The starting design was a nanobody modelled against an MD-2-related lipid-recognition domain-containing protein from Drosophilinae, with its CDRs and part of its framework lying against the target's loops and a short helix.

Target sequence: MWLQLGLWMLLNEATHARLLKFTNVKCLELPTNGGFCRYDYCRLKVVRRNHVELSLKVTLLELPVTNLTTRLQCFQRRDGYRPFLYNILFDFCKLMGARKYQLSFERFVFDTIRQHSNFNHTCPWTENYMMVDKFALDINKMNMPVPPGVYRLDFTFYAYGIARSLTQVYFEKLD

Starting nanobody: QVQLQESGGGLVQAGGSLRLSCAASGNTYALFLVGWYRQAPGKEREFVAAIIGSDITDYADSVKGRFTISRDNAKNTVYLQMNSLKPEDTAVYYCASGGRRYWGQGTQVTVSS

All structures and binding outcomes here are predictions, with no measured affinities behind them. Numbering runs sequentially along each chain, without an antibody scheme.

In CDR1, Y29 rested on target V146 and P147, F32 on target P145, and L33 on target F105. CDR2 gathered A50, I52, I56 and D58 around target L103, while framework Y37 and F47 met target Q102. Salt bridges joined binder D58 to target R107 and binder R100 to target E106. Each candidate was made from the best design so far, called the reference, and compared with it.

The first candidate was G99V, at a CDR3 glycine that grazed target Y86 and I88. The edit was computed to be unfavorable. No reliable pose emerged, perhaps because a branched side chain fitted this part of the loop poorly.

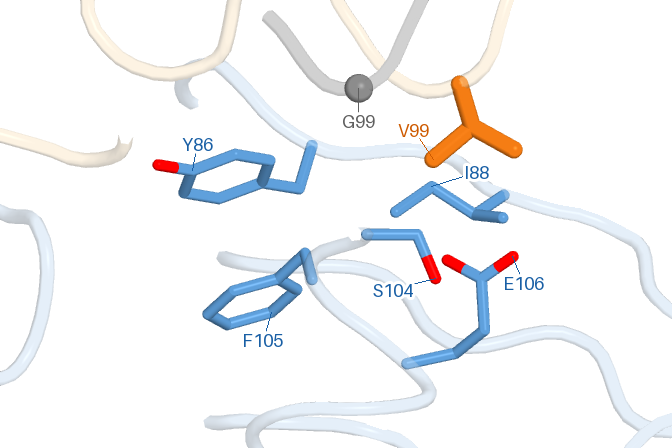
G99V is shown near target Y86, I88 and F105, with the old side chain in gray, the new one in orange and target residues in blue. The close-ups each come from a single predicted structure, whose polar contacts are dashed; a bond that most other predictions lack is treated as absent in the text.

In I51F+T57D+D58W+G98F, I51 and T57 had skimmed target L103, and G98 target L85 and Y86. D58 had packed against target L103 and hydrogen-bonded to its backbone, besides forming its salt bridge. The candidate came out behind in the prediction and could not be placed confidently. Losing the aspartate's polar bonds or adding three aromatic rings could have been responsible.

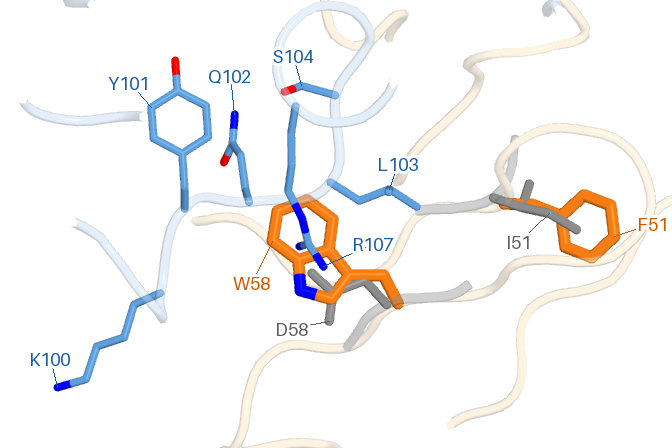
D58W and I51F are laid onto the earlier design's pose near target K100, L103 and R107.

I56V shortened a side chain that lay against target L103. The modelled interaction stayed about the same. Valine kept the contact, suggesting that the extra carbon mattered little, but the edit was not kept.

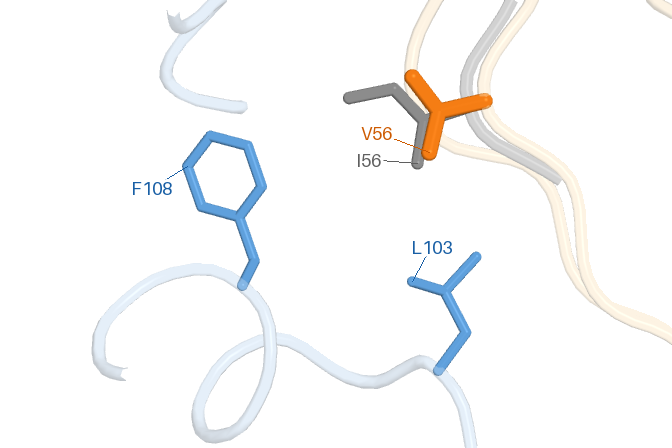
I56V is shown beside target L103 and F108.

Next door, T57A replaced a threonine that only brushed target L103. It scored level with the reference in silico and was also set aside. Alanine made the same faint contact, so the hydroxyl seemed dispensable.

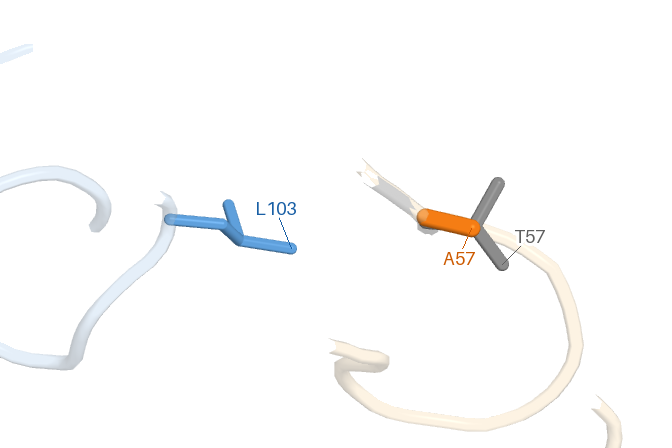
T57A is shown beside target L103.

F32W enlarged the CDR1 ring resting on target P145. The modelled interaction got stronger, and this became the reference. Tryptophan stayed on the proline, where its broader face probably covered more nonpolar surface.

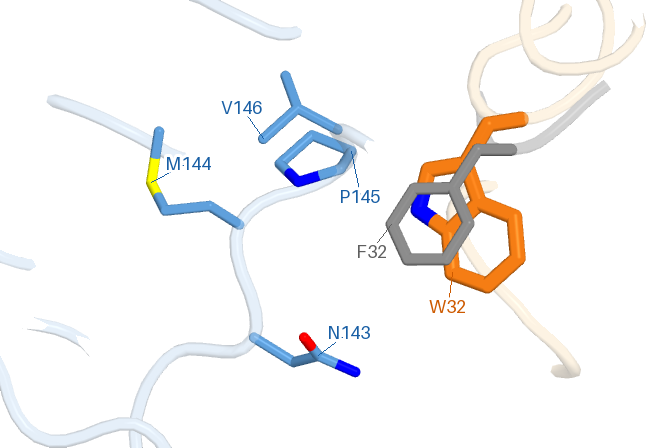
F32W is shown near target M144, P145 and V146.

I52E put a charge in place of an isoleucine that touched target L103, F108 and P145. It outperformed the reference in silico and was carried forward. The glutamate itself hardly reached target L103, but its neighbors shifted: Y29 gained target P145, W32 gained target F108, and L33 moved from target F105 to L103. A salt bridge from binder D61 to target K100 was lost. The benefit may have come from letting CDR1 settle differently.

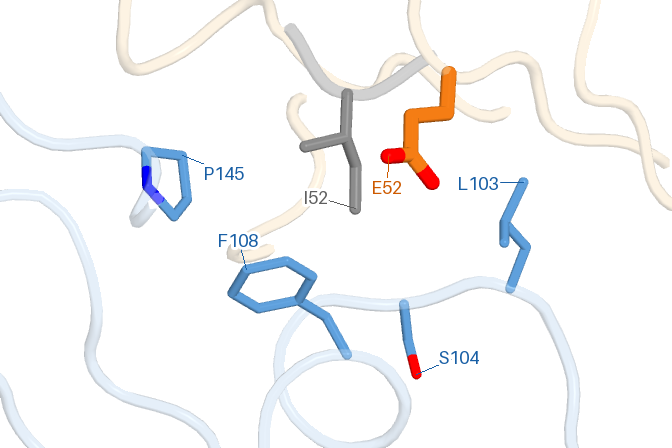
I52E is shown with target L103, S104, F108 and P145.

The candidate I56T+G99A+R100G+R101Q altered I56, on target L103, and three CDR3 residues. G99 had lain lightly against target Y86, N87 and I88, R100 had paired with target E106, and R101 had rested on target L85. The prediction put it far behind, with no trustworthy pose. Removing both arginines may have left CDR3 poorly anchored, though no edit could be singled out.

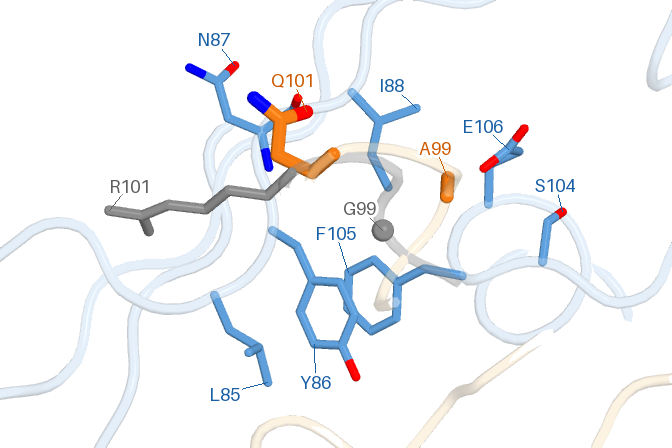
R101Q and G99A are shown near target L85 through I88 and S104 through E106.

In N27I+W32H+A50F+R101L, N27 had grazed target F84 and L85, A50 had touched target L103, and R101 target L85. W32 had hydrogen-bonded to target Y86 and packed against target F105, F108 and P145. The combination was computed to be strongly unfavorable, and its placement was uncertain. Shrinking the well-connected tryptophan was one plausible cause.

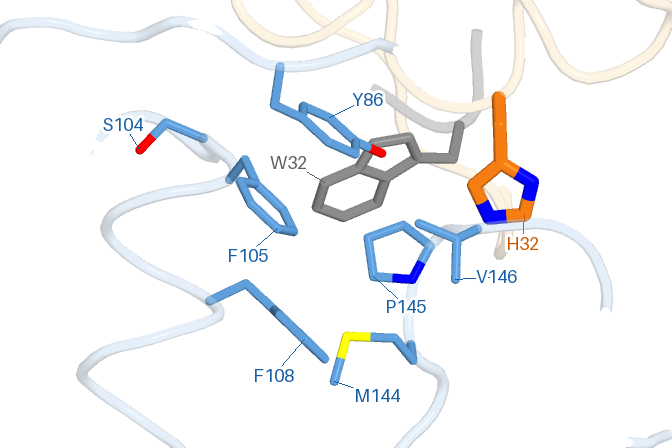
W32H is shown among target Y86, F105, F108 and P145.

D55T+I56M+G98A+G99N changed D55, which had no lasting contact, I56 on target L103, and two glycines, G98 just reaching target F105 and G99 skimming target Y86 through I88. This candidate came out ahead in the prediction and became the reference. T55 remained free, M56 kept target L103, and A98 met target Y86. N99 packed against target I88 and S104 and hydrogen-bonded to target E106 and the F105 backbone.

Elsewhere, E52 gained packing on target L103 and a bond to the target S104 backbone, and R101 bonded to the target L85 backbone. F47 left target Q102, while A50 lost its packing and D58 its hydrogen bond at target L103. A small amide suited to the helix's polar groups could explain the gain, but the four edits were not separated.

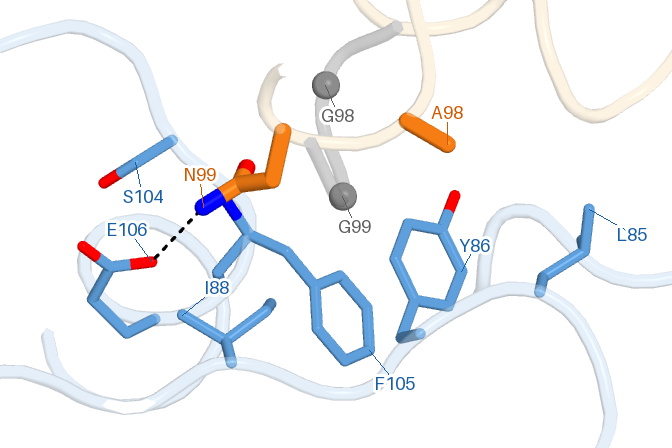
G99N and G98A are shown near target Y86, I88, F105 and E106.

S54D added a charge at a CDR2 position with no persistent target contact. Predicted binding was essentially unchanged, and the reference stayed. The aspartate found no partner either, and E52 lost its bond to the target S104 backbone without evident cost.

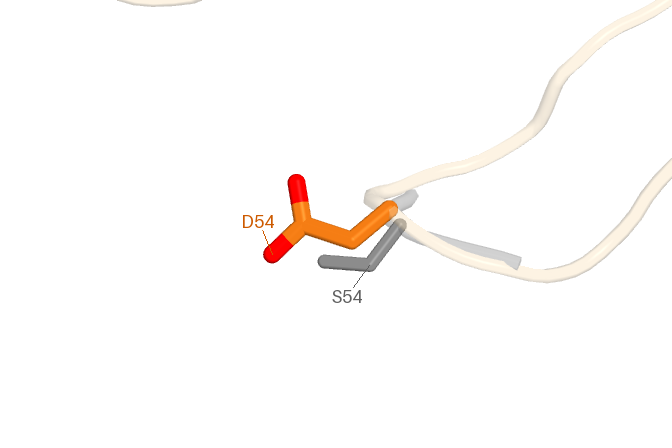
S54D is shown with no target residue close enough to draw.

R101Q, on its own, replaced the arginine that lay against target L85 and bonded to its backbone. It underperformed in silico. Glutamine moved to target Y86 and N87, bonding to the N87 backbone, which apparently did not make up for leaving L85.

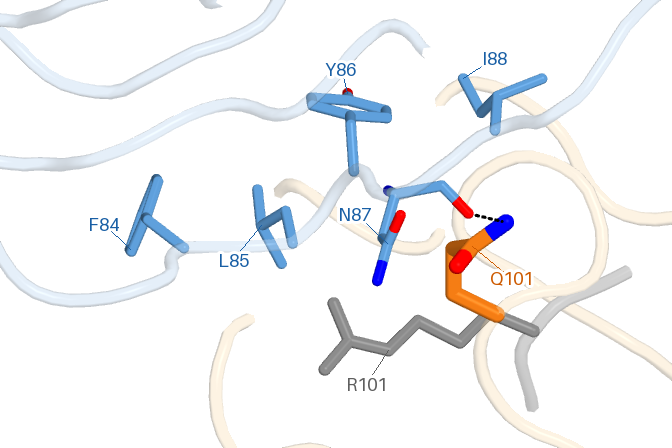
R101Q is shown along target F84 through I88.

Y29G+D58W+A98T+N99Q involved four contacting residues: Y29 on target P145 through P147, D58 on target L103, A98 on target Y86, and N99 with its bonds to target F105 and E106. The modelled interaction got much weaker, and no dependable pose was found. Disturbing all three CDRs at once probably removed too much support.

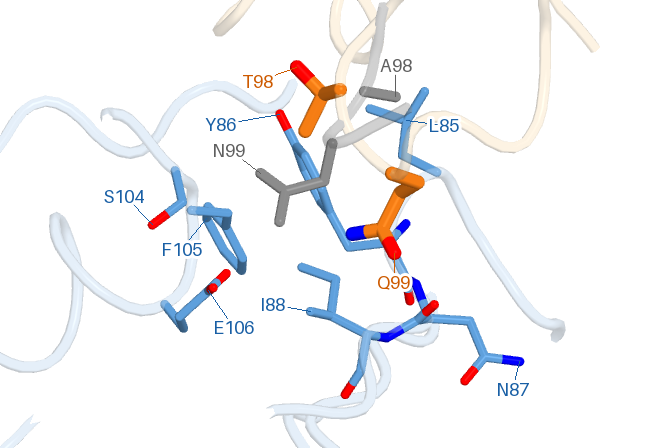
N99Q and A98T are laid onto the earlier design's pose near target Y86, I88, F105 and E106.

Y29G+E52R+T57V+R101T took away the same tyrosine, along with T57 at the edge of target L103 and R101 on target L85. E52 had touched target L103, bonded to the S104 backbone and formed a salt bridge with target R107. In the prediction, the candidate scored far below the reference. G29 and T101 kept only glancing contacts, V57 stayed marginal, and R52 lay on target L103 and F108 without the polar bonds. These losses likely outweighed new contacts from binder L33, A50 and R100 to target F105, L103 and E106, respectively.

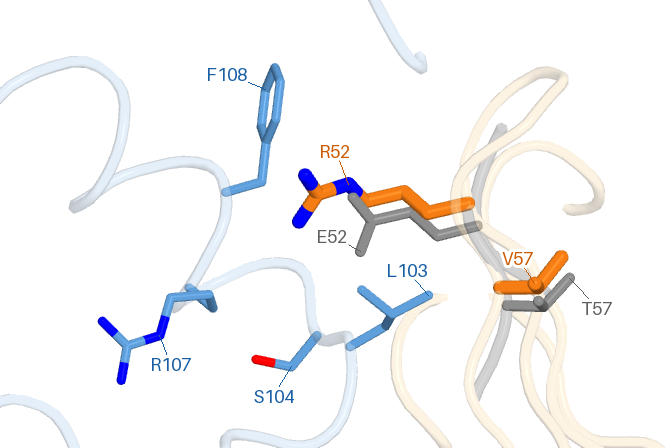
E52R and T57V are shown near target L103, S104, R107 and F108.

E52M+S54D+R100N+R101Q replaced that glutamate, the unengaged S54, R100, which by then only brushed target Q102, and R101 on target L85. The set was computed to be favorable and became the reference. M52 packed against target L103 and S104, D54 and N100 had no stable partners, and W32 lost target F105. Q101 lay on target Y86 and N87 and now bonded to the backbones of both L85 and N87. Since S54D alone had been neutral and R101Q alone unfavorable, the gain presumably depended on E52M, R100N or the combination.

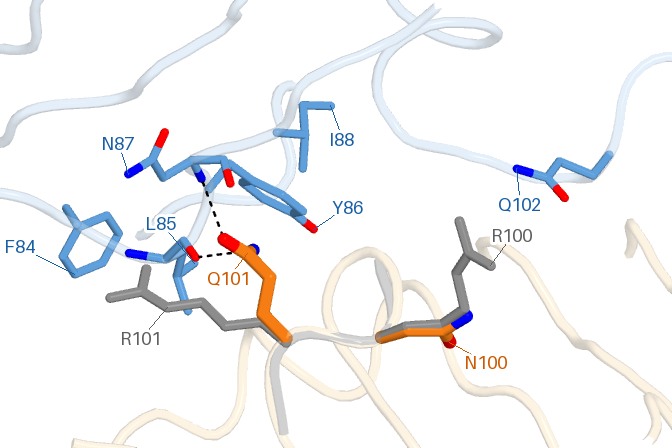
R101Q and R100N are shown near target L85, Y86, N87 and Q102.

N99H put a ring in place of the amide that touched target I88 and S104 and bonded to target F105 and E106. It fell far behind in the prediction. Histidine retained only target I88, and binder Q101 lost its bond to the target L85 backbone. The asparagine's size and hydrogen-bonding geometry appeared to support the surrounding loop too.

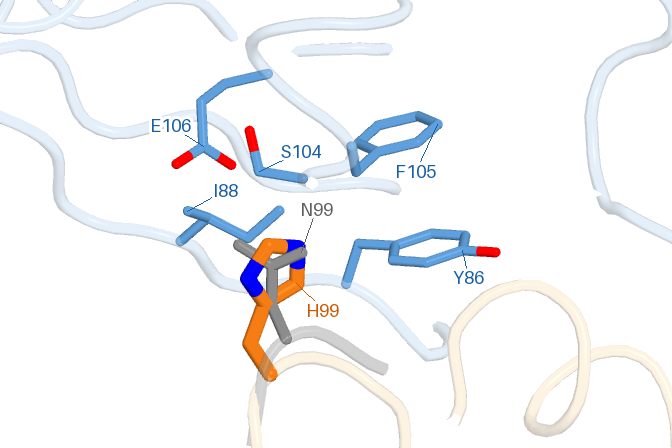
N99H is shown among target I88, S104, F105 and E106.

The best design carried F32W+E52M+S54D+D55T+I56M+G98A+G99N+R100N+R101Q. It far outperformed the start in silico, with a confidently modelled interface.

Final nanobody: QVQLQESGGGLVQAGGSLRLSCAASGNTYALWLVGWYRQAPGKEREFVAAIMGDTMTDYADSVKGRFTISRDNAKNTVYLQMNSLKPEDTAVYYCASANNQYWGQGTQVTVSS

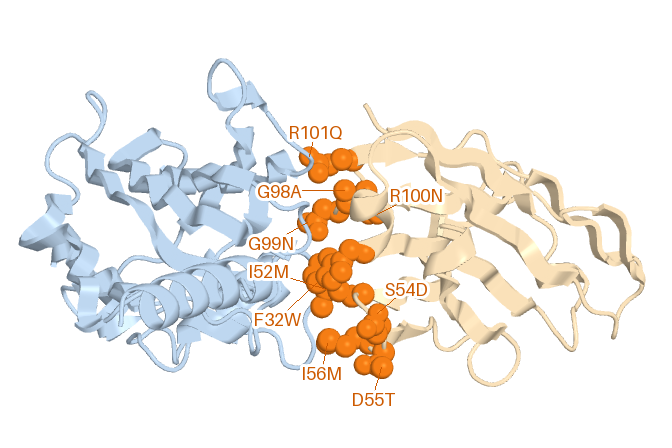
The final complex is shown with the target in pale blue, the binder in pale orange and side chains that differ from the start as orange spheres.

Against this target, the predictions favor aromatic residues at binder 29 and 32, with tyrosine over target P145 through P147 and tryptophan on target P145 and F108. They favor nonpolar cover for target L103 from L33, M52 and M56, although glutamate also served at 52, with D58 alongside pairing with target K100. In CDR3, they favor a small A98 on target Y86, asparagine at 99 bonding to target F105 and E106, and a residue at 101 that bonds to the target L85 backbone, which glutamine did only in some backgrounds. Positions 54 and 57 tolerated the single edits tried. The predictions argue against valine or histidine at 99 and, less directly because these came only in combinations, against stripping Y29, shrinking W32 or putting tryptophan at 58.